Scientist: What is the starting design, and how does it sit on its target?

Colleague: It is a helical minibinder of 93 residues, set against a DUF5659 domain-containing protein from a spirochete endosymbiont of Olavius algarvensis. All the structures and outcomes here are computed, and none is measured.

Scientist: The target sequence is MEPIQTDSIQEHSIRTSDFYEAAYYLSEGIPPEEITCRHLNKNIICDFYFDPRQIGSHQFNYHSSQAIVNLLAFRRSYAEVLTCANQAKREYRKGQKSASYGE

The starting binder is QKPLSKEEVIENMKKFLKNAGKKYSLEEAIERNIYSLVYYLVPAPNVSDEDWAEYGQVIRDYALANGSSEETADEYVRKLSELRKRAEAEAAQ

Co-folded model of the target and the binder:
């Protein structure tokens, strides 16, 4: 078991809760490695994780406002991102109910 | 697409930091800038050591301007250099 690191600097995966960003990478054929959820106040936030080597220049282009997309591919990918996020939220709520009830 | 000039890369780094800074913590915005920059540039054939030093300075300046200590800002520059070398070694295989 490697030492636990609490600093996101040590993670190799790129995390985003921006559904447009995730849809951009997916529209380029790069699926997320993992989807997790967390609480932020009363809201559940989904984080999509991507391999920085696969998304490469796409991340640079996205945040520097240089991203260019195929419109139909992006529209389909965004719908898929929403579907995946809703699925992840449902699974997260199941875990939260179990943890709370076990008090 | 035509490769970006050094000046264009620097401008895009700054835009990236501005946009990411609205969404992420200072540390996370800087780290994303580092990772994305390295994987953007390493495939490019003609990025000089001097250019890399200038890119490091952009990151250092941003960190200092936003409250990081000099030690922390220098650590970000070291991380850029380390990731660059790792990515170059991987590309050479």
């Amino acid at each position: 078991m490697e030492p636990i690191q609490t600093d996101s600097i040590q993670e190799h995966s790129i995390r985003t809760s921006d559904f447009y960003e995730a849809a951009y990478y997916l529209s380029e054929g790069i699926p997320p490695e993992e989807i997790t959820c967390r609480h932020l106040n009363k809201n559940i936030i989904c984080d999509f994780y991507f391999d920085p080597r696969q998304i490469g220049s796409h991340q640079f282009n996205y945040h520097s406002s240089q991203a260019i997309v195929n419109l139909l591919a992006f529209r389909r990918s965004y719908a898929e991102v929403l579907t995946c996020a809703n699925q992840a939220k449902r699974e997260y709520r199941k875990g939260q109910k179990s943890a709370s009830y076990g008090e | 697409q035509k490769p970006l000039s050094k000046e264009e890369v620097i401008e895009n780094m700054k835009k990236f930091l501005k946009n990411a800074g609205k969404k992420y913590s200072l540390e996370e915005a800087i780290e994303r800038n580092i990772y994305s920059l390295v994987y953007y540039l390493v495939p490019a054939p003609n990025v000089s050591d001097e250019d890399w030093a200038e890119y490091g300075q952009v990151i250092r300046d941003y960190a200092l301007a936003n409250g990081s200590s000099e030690e922390t800002a220098d650590e970000y520059v070291r991380k850029l250099s380390e990731l660059r070398k790792r990515a170059e070694a991987e590309a050479a295989q």

Which parts meet?

Colleague: Mainly binder helices 1 and 2 and the target stretch from P52 to S64. Binder N12, M13, F16, S36, L37 and Y40 surround target F60, while binder Y35 and Y39 lie against target P52. Binder K23 forms salt bridges with target D18 and E21, E28 with target R15, and E90 with target R53. Binder N19, Y24 and R32 add hydrogen bonds.

Scientist: What does Y39K do, in binder helix 2?

Colleague: It is expected to hurt. The tyrosine rests against target P52, R53 and G56, but with lysine the prediction cannot place the binder reliably. Losing a broad ring and bringing a positive charge near R53 could both contribute. The starting design remains the running best.

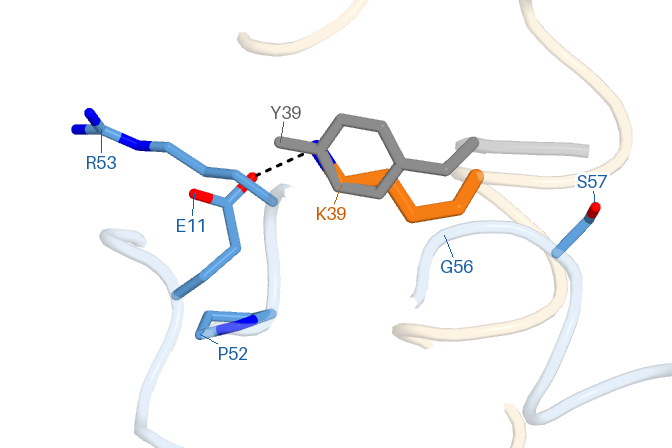
Binder Y39K near target P52, R53 and G56, with the old side chain in gray, the new one in orange and target residues in blue. Throughout, dashed lines are the polar contacts of just the one model drawn; a bond that most other predictions lack is treated as absent in the text.

Scientist: And K79R, in helix 4?

Colleague: That is expected to make little difference. Lysine has no consistent target contact, whereas arginine reaches target I9. Binder N19 also gains a hydrogen bond to target S65, and Y39 loses touch with target G56. These shifts may offset each other, and the change is not kept.

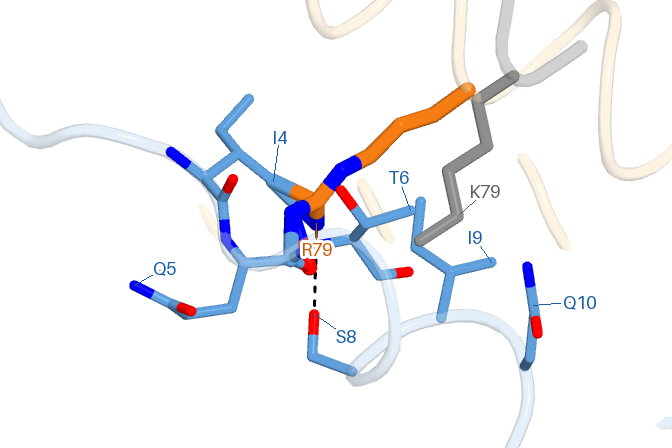
Binder K79R beside target I9 and its neighbors.

Scientist: How does F16Y fare, in helix 1?

Colleague: It is expected to hurt badly. The phenylalanine nestles against target Q59, F60 and H63, and with tyrosine no dependable complex emerges. The only addition is a hydroxyl, which suggests that the site lacks either room or a hydrogen-bond partner for it.

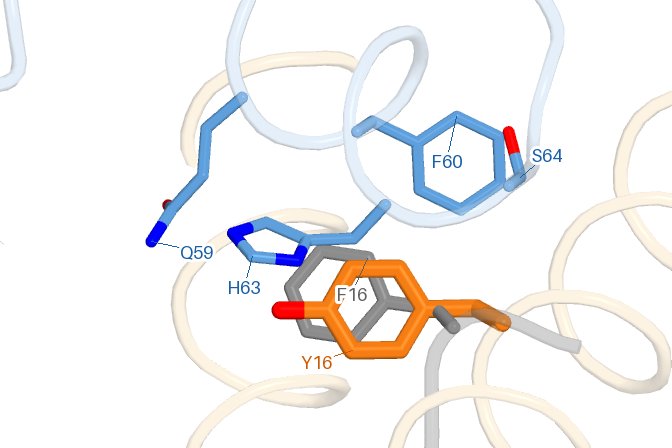
Binder F16Y with target Q59, F60, H63 and S64.

Scientist: What about F16K together with E27D?

Colleague: The pair is expected to hurt a great deal, leaving the binder's placement uncertain. Lysine puts a flexible, charged chain where a ring meets target F60, while binder E27, in helix 2, has no regular target contact. Position 16 is the likelier cause, but this variant cannot separate them.

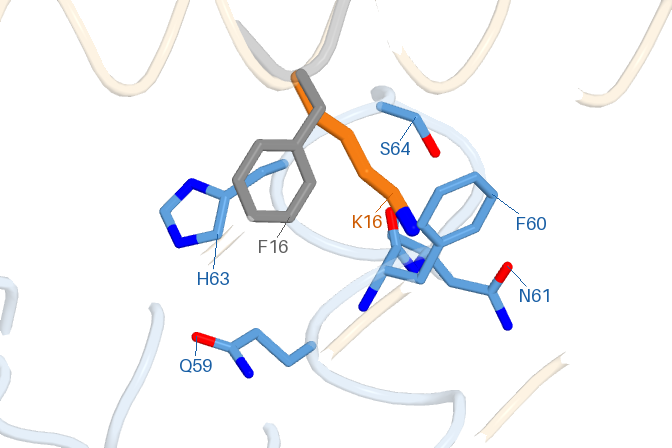
Binder F16K, laid onto the earlier design's pose, near target Q59, F60 and H63.

Scientist: And F16H with E31M?

Colleague: This variant is also expected to hurt severely, with no trustworthy docking. Histidine keeps a ring beside target F60, but a smaller, more polar one that may suit that surface poorly. Binder E31, in helix 2, makes no lasting target contact, though its replacement could share the blame.

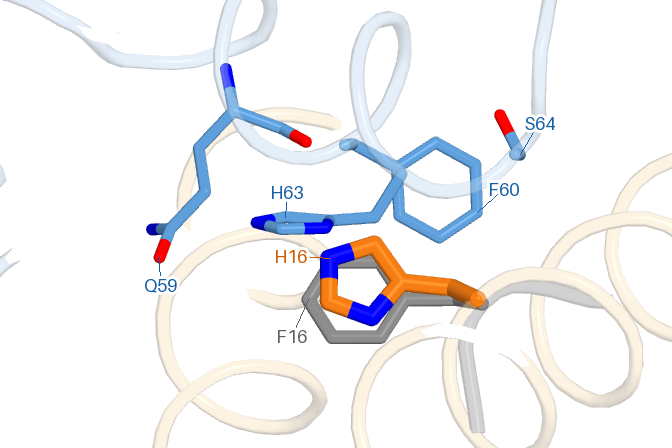
Binder F16H, laid onto the earlier design's pose, beside target Q59, F60 and H63.

Scientist: What happens with Y24K and E31Q?

Colleague: Together they are expected to hurt greatly. Binder Y24, in the loop after helix 1, hydrogen-bonds to target T16 and E21. Lysine could in principle pair with E21, yet the model finds no convincing arrangement. The tyrosine's shape and hydroxyl may matter, although E31Q clouds that reading.

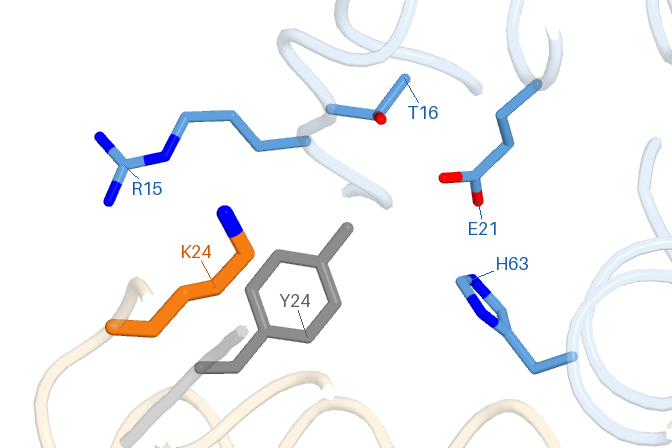
Binder Y24K near target R15, T16 and E21.

Scientist: What does Y35T do, in helix 2?

Colleague: It is expected to help a great deal, and becomes the running best. Tyrosine leans on target P52, while threonine only grazes target I14 and Q59. Elsewhere, binder R86 gains a hydrogen bond to target H12. Binder F16 loses contact with target Q59, and the salt bridges from binder K23 to target E21 and from binder E90 to target R53 disappear.

Scientist: Why would that be an improvement?

Colleague: The contacts alone don't explain it. Perhaps removing a bulky ring lets the helices settle more comfortably against the target.

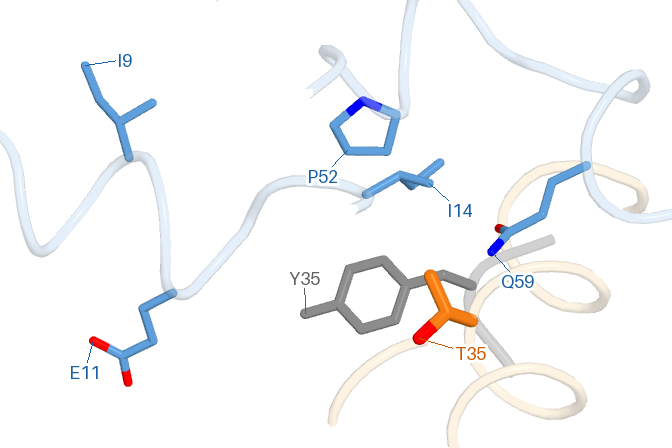
Binder Y35T among target I14, P52 and Q59.

Scientist: With T35 in place, what about F16S?

Colleague: That is expected to hurt heavily. Binder F16 now touches target F60, H63 and S64, and serine leaves the complex without a reliable geometry. Such a short, polar side chain probably cannot fill the space the ring occupies.

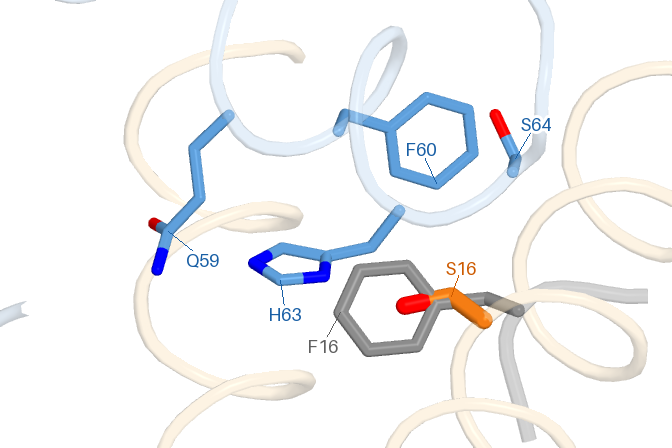
Binder F16S facing target F60, H63 and S64.

Scientist: And M13Y, in helix 1?

Colleague: It too is expected to hurt a lot. Methionine lies against target F60, and with tyrosine the predicted docking becomes doubtful. A flexible chain can mold itself around that ring, whereas a rigid, wider one may crowd it.

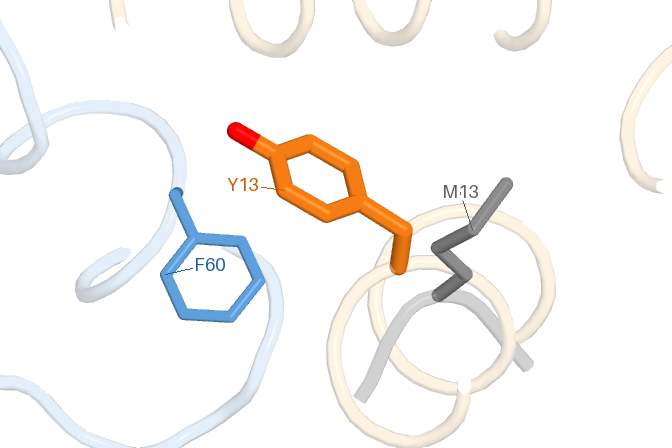
Binder M13Y next to target F60.

Scientist: How about Y39V with L83M?

Colleague: These are expected to help, and both enter the running best. By now binder Y39 touches only target P52, whereas valine meets P52, I55 and G56. Neither leucine nor methionine at 83, in helix 4, holds a contact with the target. A compact nonpolar group plausibly suits this patch better than tyrosine or the earlier lysine, but valine's share of the gain is not isolated.

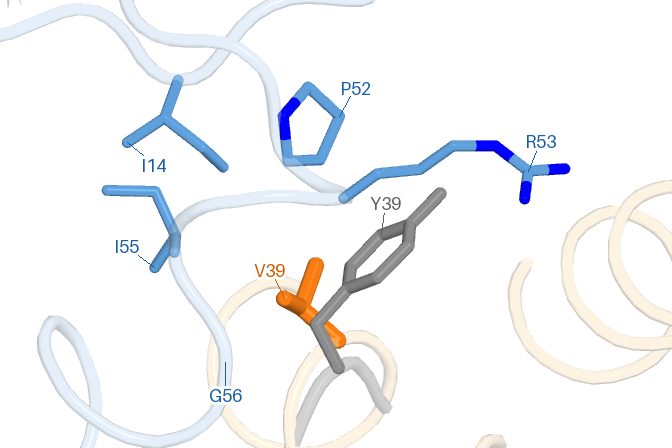
Binder Y39V against target P52, I55 and G56.

Scientist: What does N19E do, in helix 1?

Colleague: It is expected to hurt sharply. The asparagine hydrogen-bonds to the backbone of target H63 and to S65, and the glutamate variant has no clear bound position. Asparagine's amide can both donate and accept hydrogen bonds. Glutamate is longer and, when charged, only accepts, so it probably cannot reproduce that arrangement.

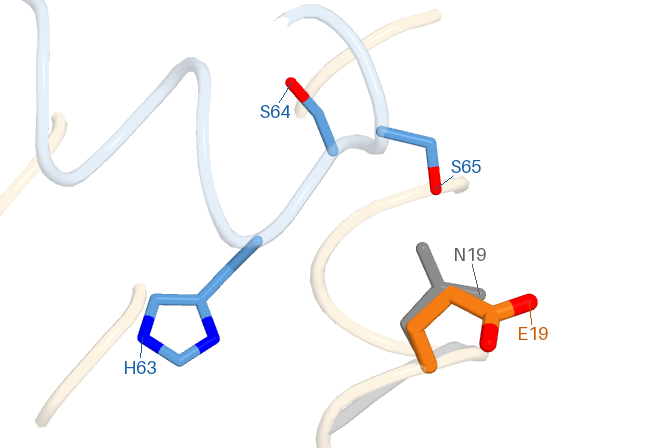
Binder N19E, laid onto the earlier design's pose, near target H63, S64 and S65.

Scientist: And N12A, in the same helix?

Colleague: That change is expected to hurt greatly. Asparagine spans target F60, S64 and Q66, but alanine reaches only F60. Binder V39 also slips away from target P52 and I55, so the asparagine may help seat the binder well beyond its own neighborhood.

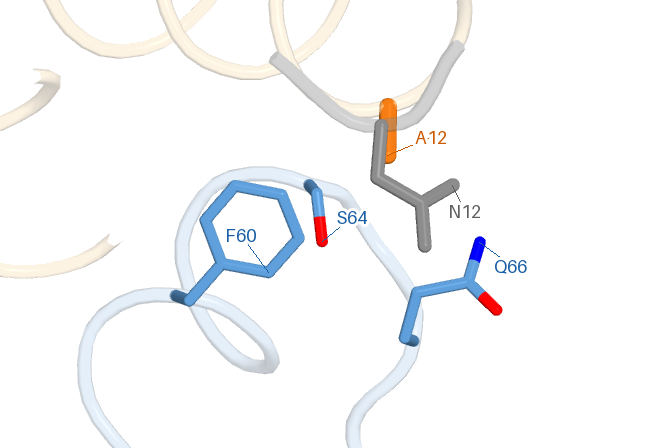
Binder N12A with target F60, S64 and Q66.

Scientist: What about R32Y, in helix 2?

Colleague: It is expected to hurt badly. In the running best, binder R32 sits close to target R15, so removing a like charge might seem attractive. With tyrosine, however, the binder cannot be placed with any certainty. That contact doesn't account for the result, though the ring may simply fit poorly.

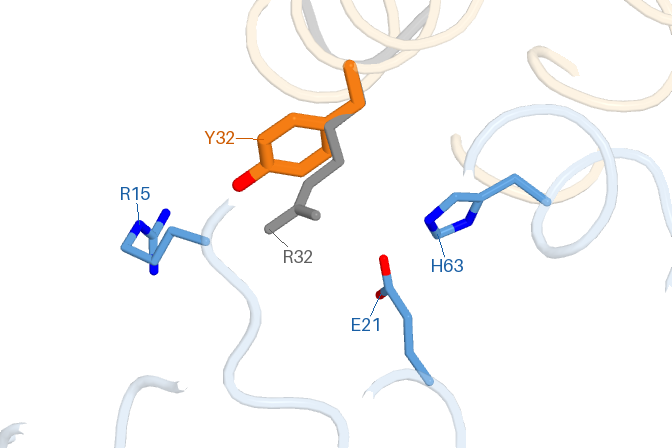
Binder R32Y, laid onto the earlier design's pose, near target R15, E21 and H63.

Scientist: How does F16Y fare on the present running best?

Colleague: Once again it is expected to hurt severely. Phenylalanine's fit against target F60, H63 and S64 gives way to an uncertain complex. The hydroxyl appears no more welcome after the changes at 35, 39 and 83.

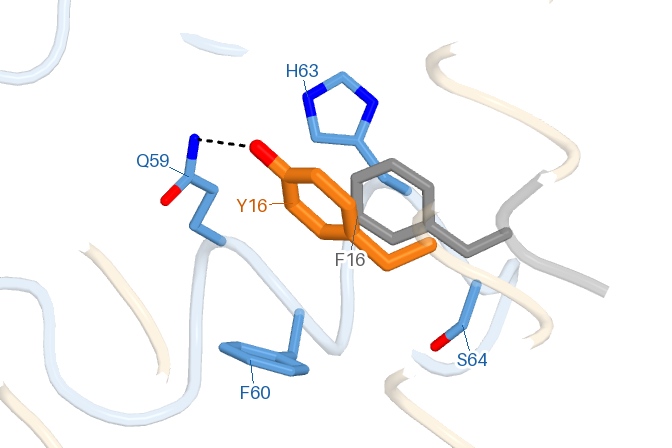
Binder F16Y beside target F60, H63 and S64.

Scientist: And T35Q with Y40I, both in helix 2?

Colleague: The combination is expected to hurt. Glutamine presses against target I14, which threonine merely brushes, and isoleucine keeps tyrosine's contacts with target S57 and F60. But the binder shifts, and its V39 loses target P52 and I55. Either the longer chain at 35 or the branched one at 40 could be pushing it out of place.

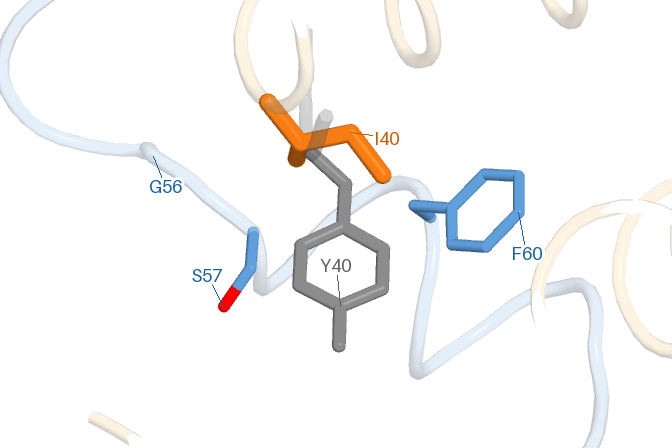
Binder Y40I near target G56, S57 and F60.

Scientist: What does Y40M do?

Colleague: It is expected to help, and joins the running best. Methionine touches target S57 and F60 just as tyrosine does, so the partners don't explain the gain. An unbranched, flexible chain may follow that surface more closely.

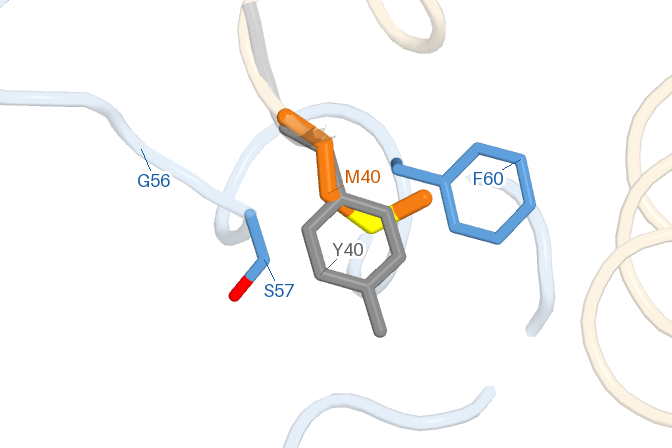
Binder Y40M against target S57 and F60.

Scientist: Which design is best overall?

Colleague: The one carrying Y35T, Y39V, Y40M and L83M. It is predicted to be far better than the start, and its interface is modelled with confidence.

Its sequence is QKPLSKEEVIENMKKFLKNAGKKYSLEEAIERNITSLVVMLVPAPNVSDEDWAEYGQVIRDYALANGSSEETADEYVRKLSEMRKRAEAEAAQ

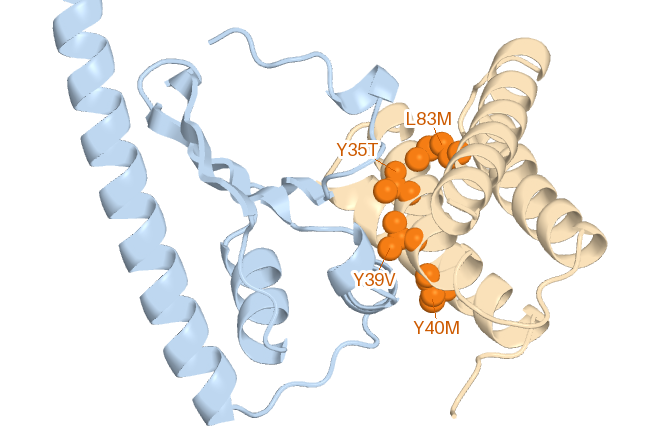
The whole final complex, with the target in pale blue, the binder in pale orange and the side chains that differ from the start as orange spheres.

Scientist: So what does this target want from a binder?

Colleague: The predictions favor a close, largely nonpolar wrap around target F60, formed by binder M13, F16, S36, L37 and M40. Phenylalanine at 16 is preferred to every replacement tried. Along helix 2 they favor trimming the tyrosines, with a small threonine at 35, a flexible methionine at 40 and, less certainly, valine at 39 against target P52 and G56.

At the edges they favor asparagines at binder 12 and 19, facing target H63 to Q66, and arginine over tyrosine at 32. The best design also retains Y24, along with salt bridges from binder K23 to target D18 and from binder E28 to target R15. The changes to avoid, on these predictions, are polar or charged groups at 16, tyrosine at 13, alanine at 12, glutamate at 19 and lysine at 39.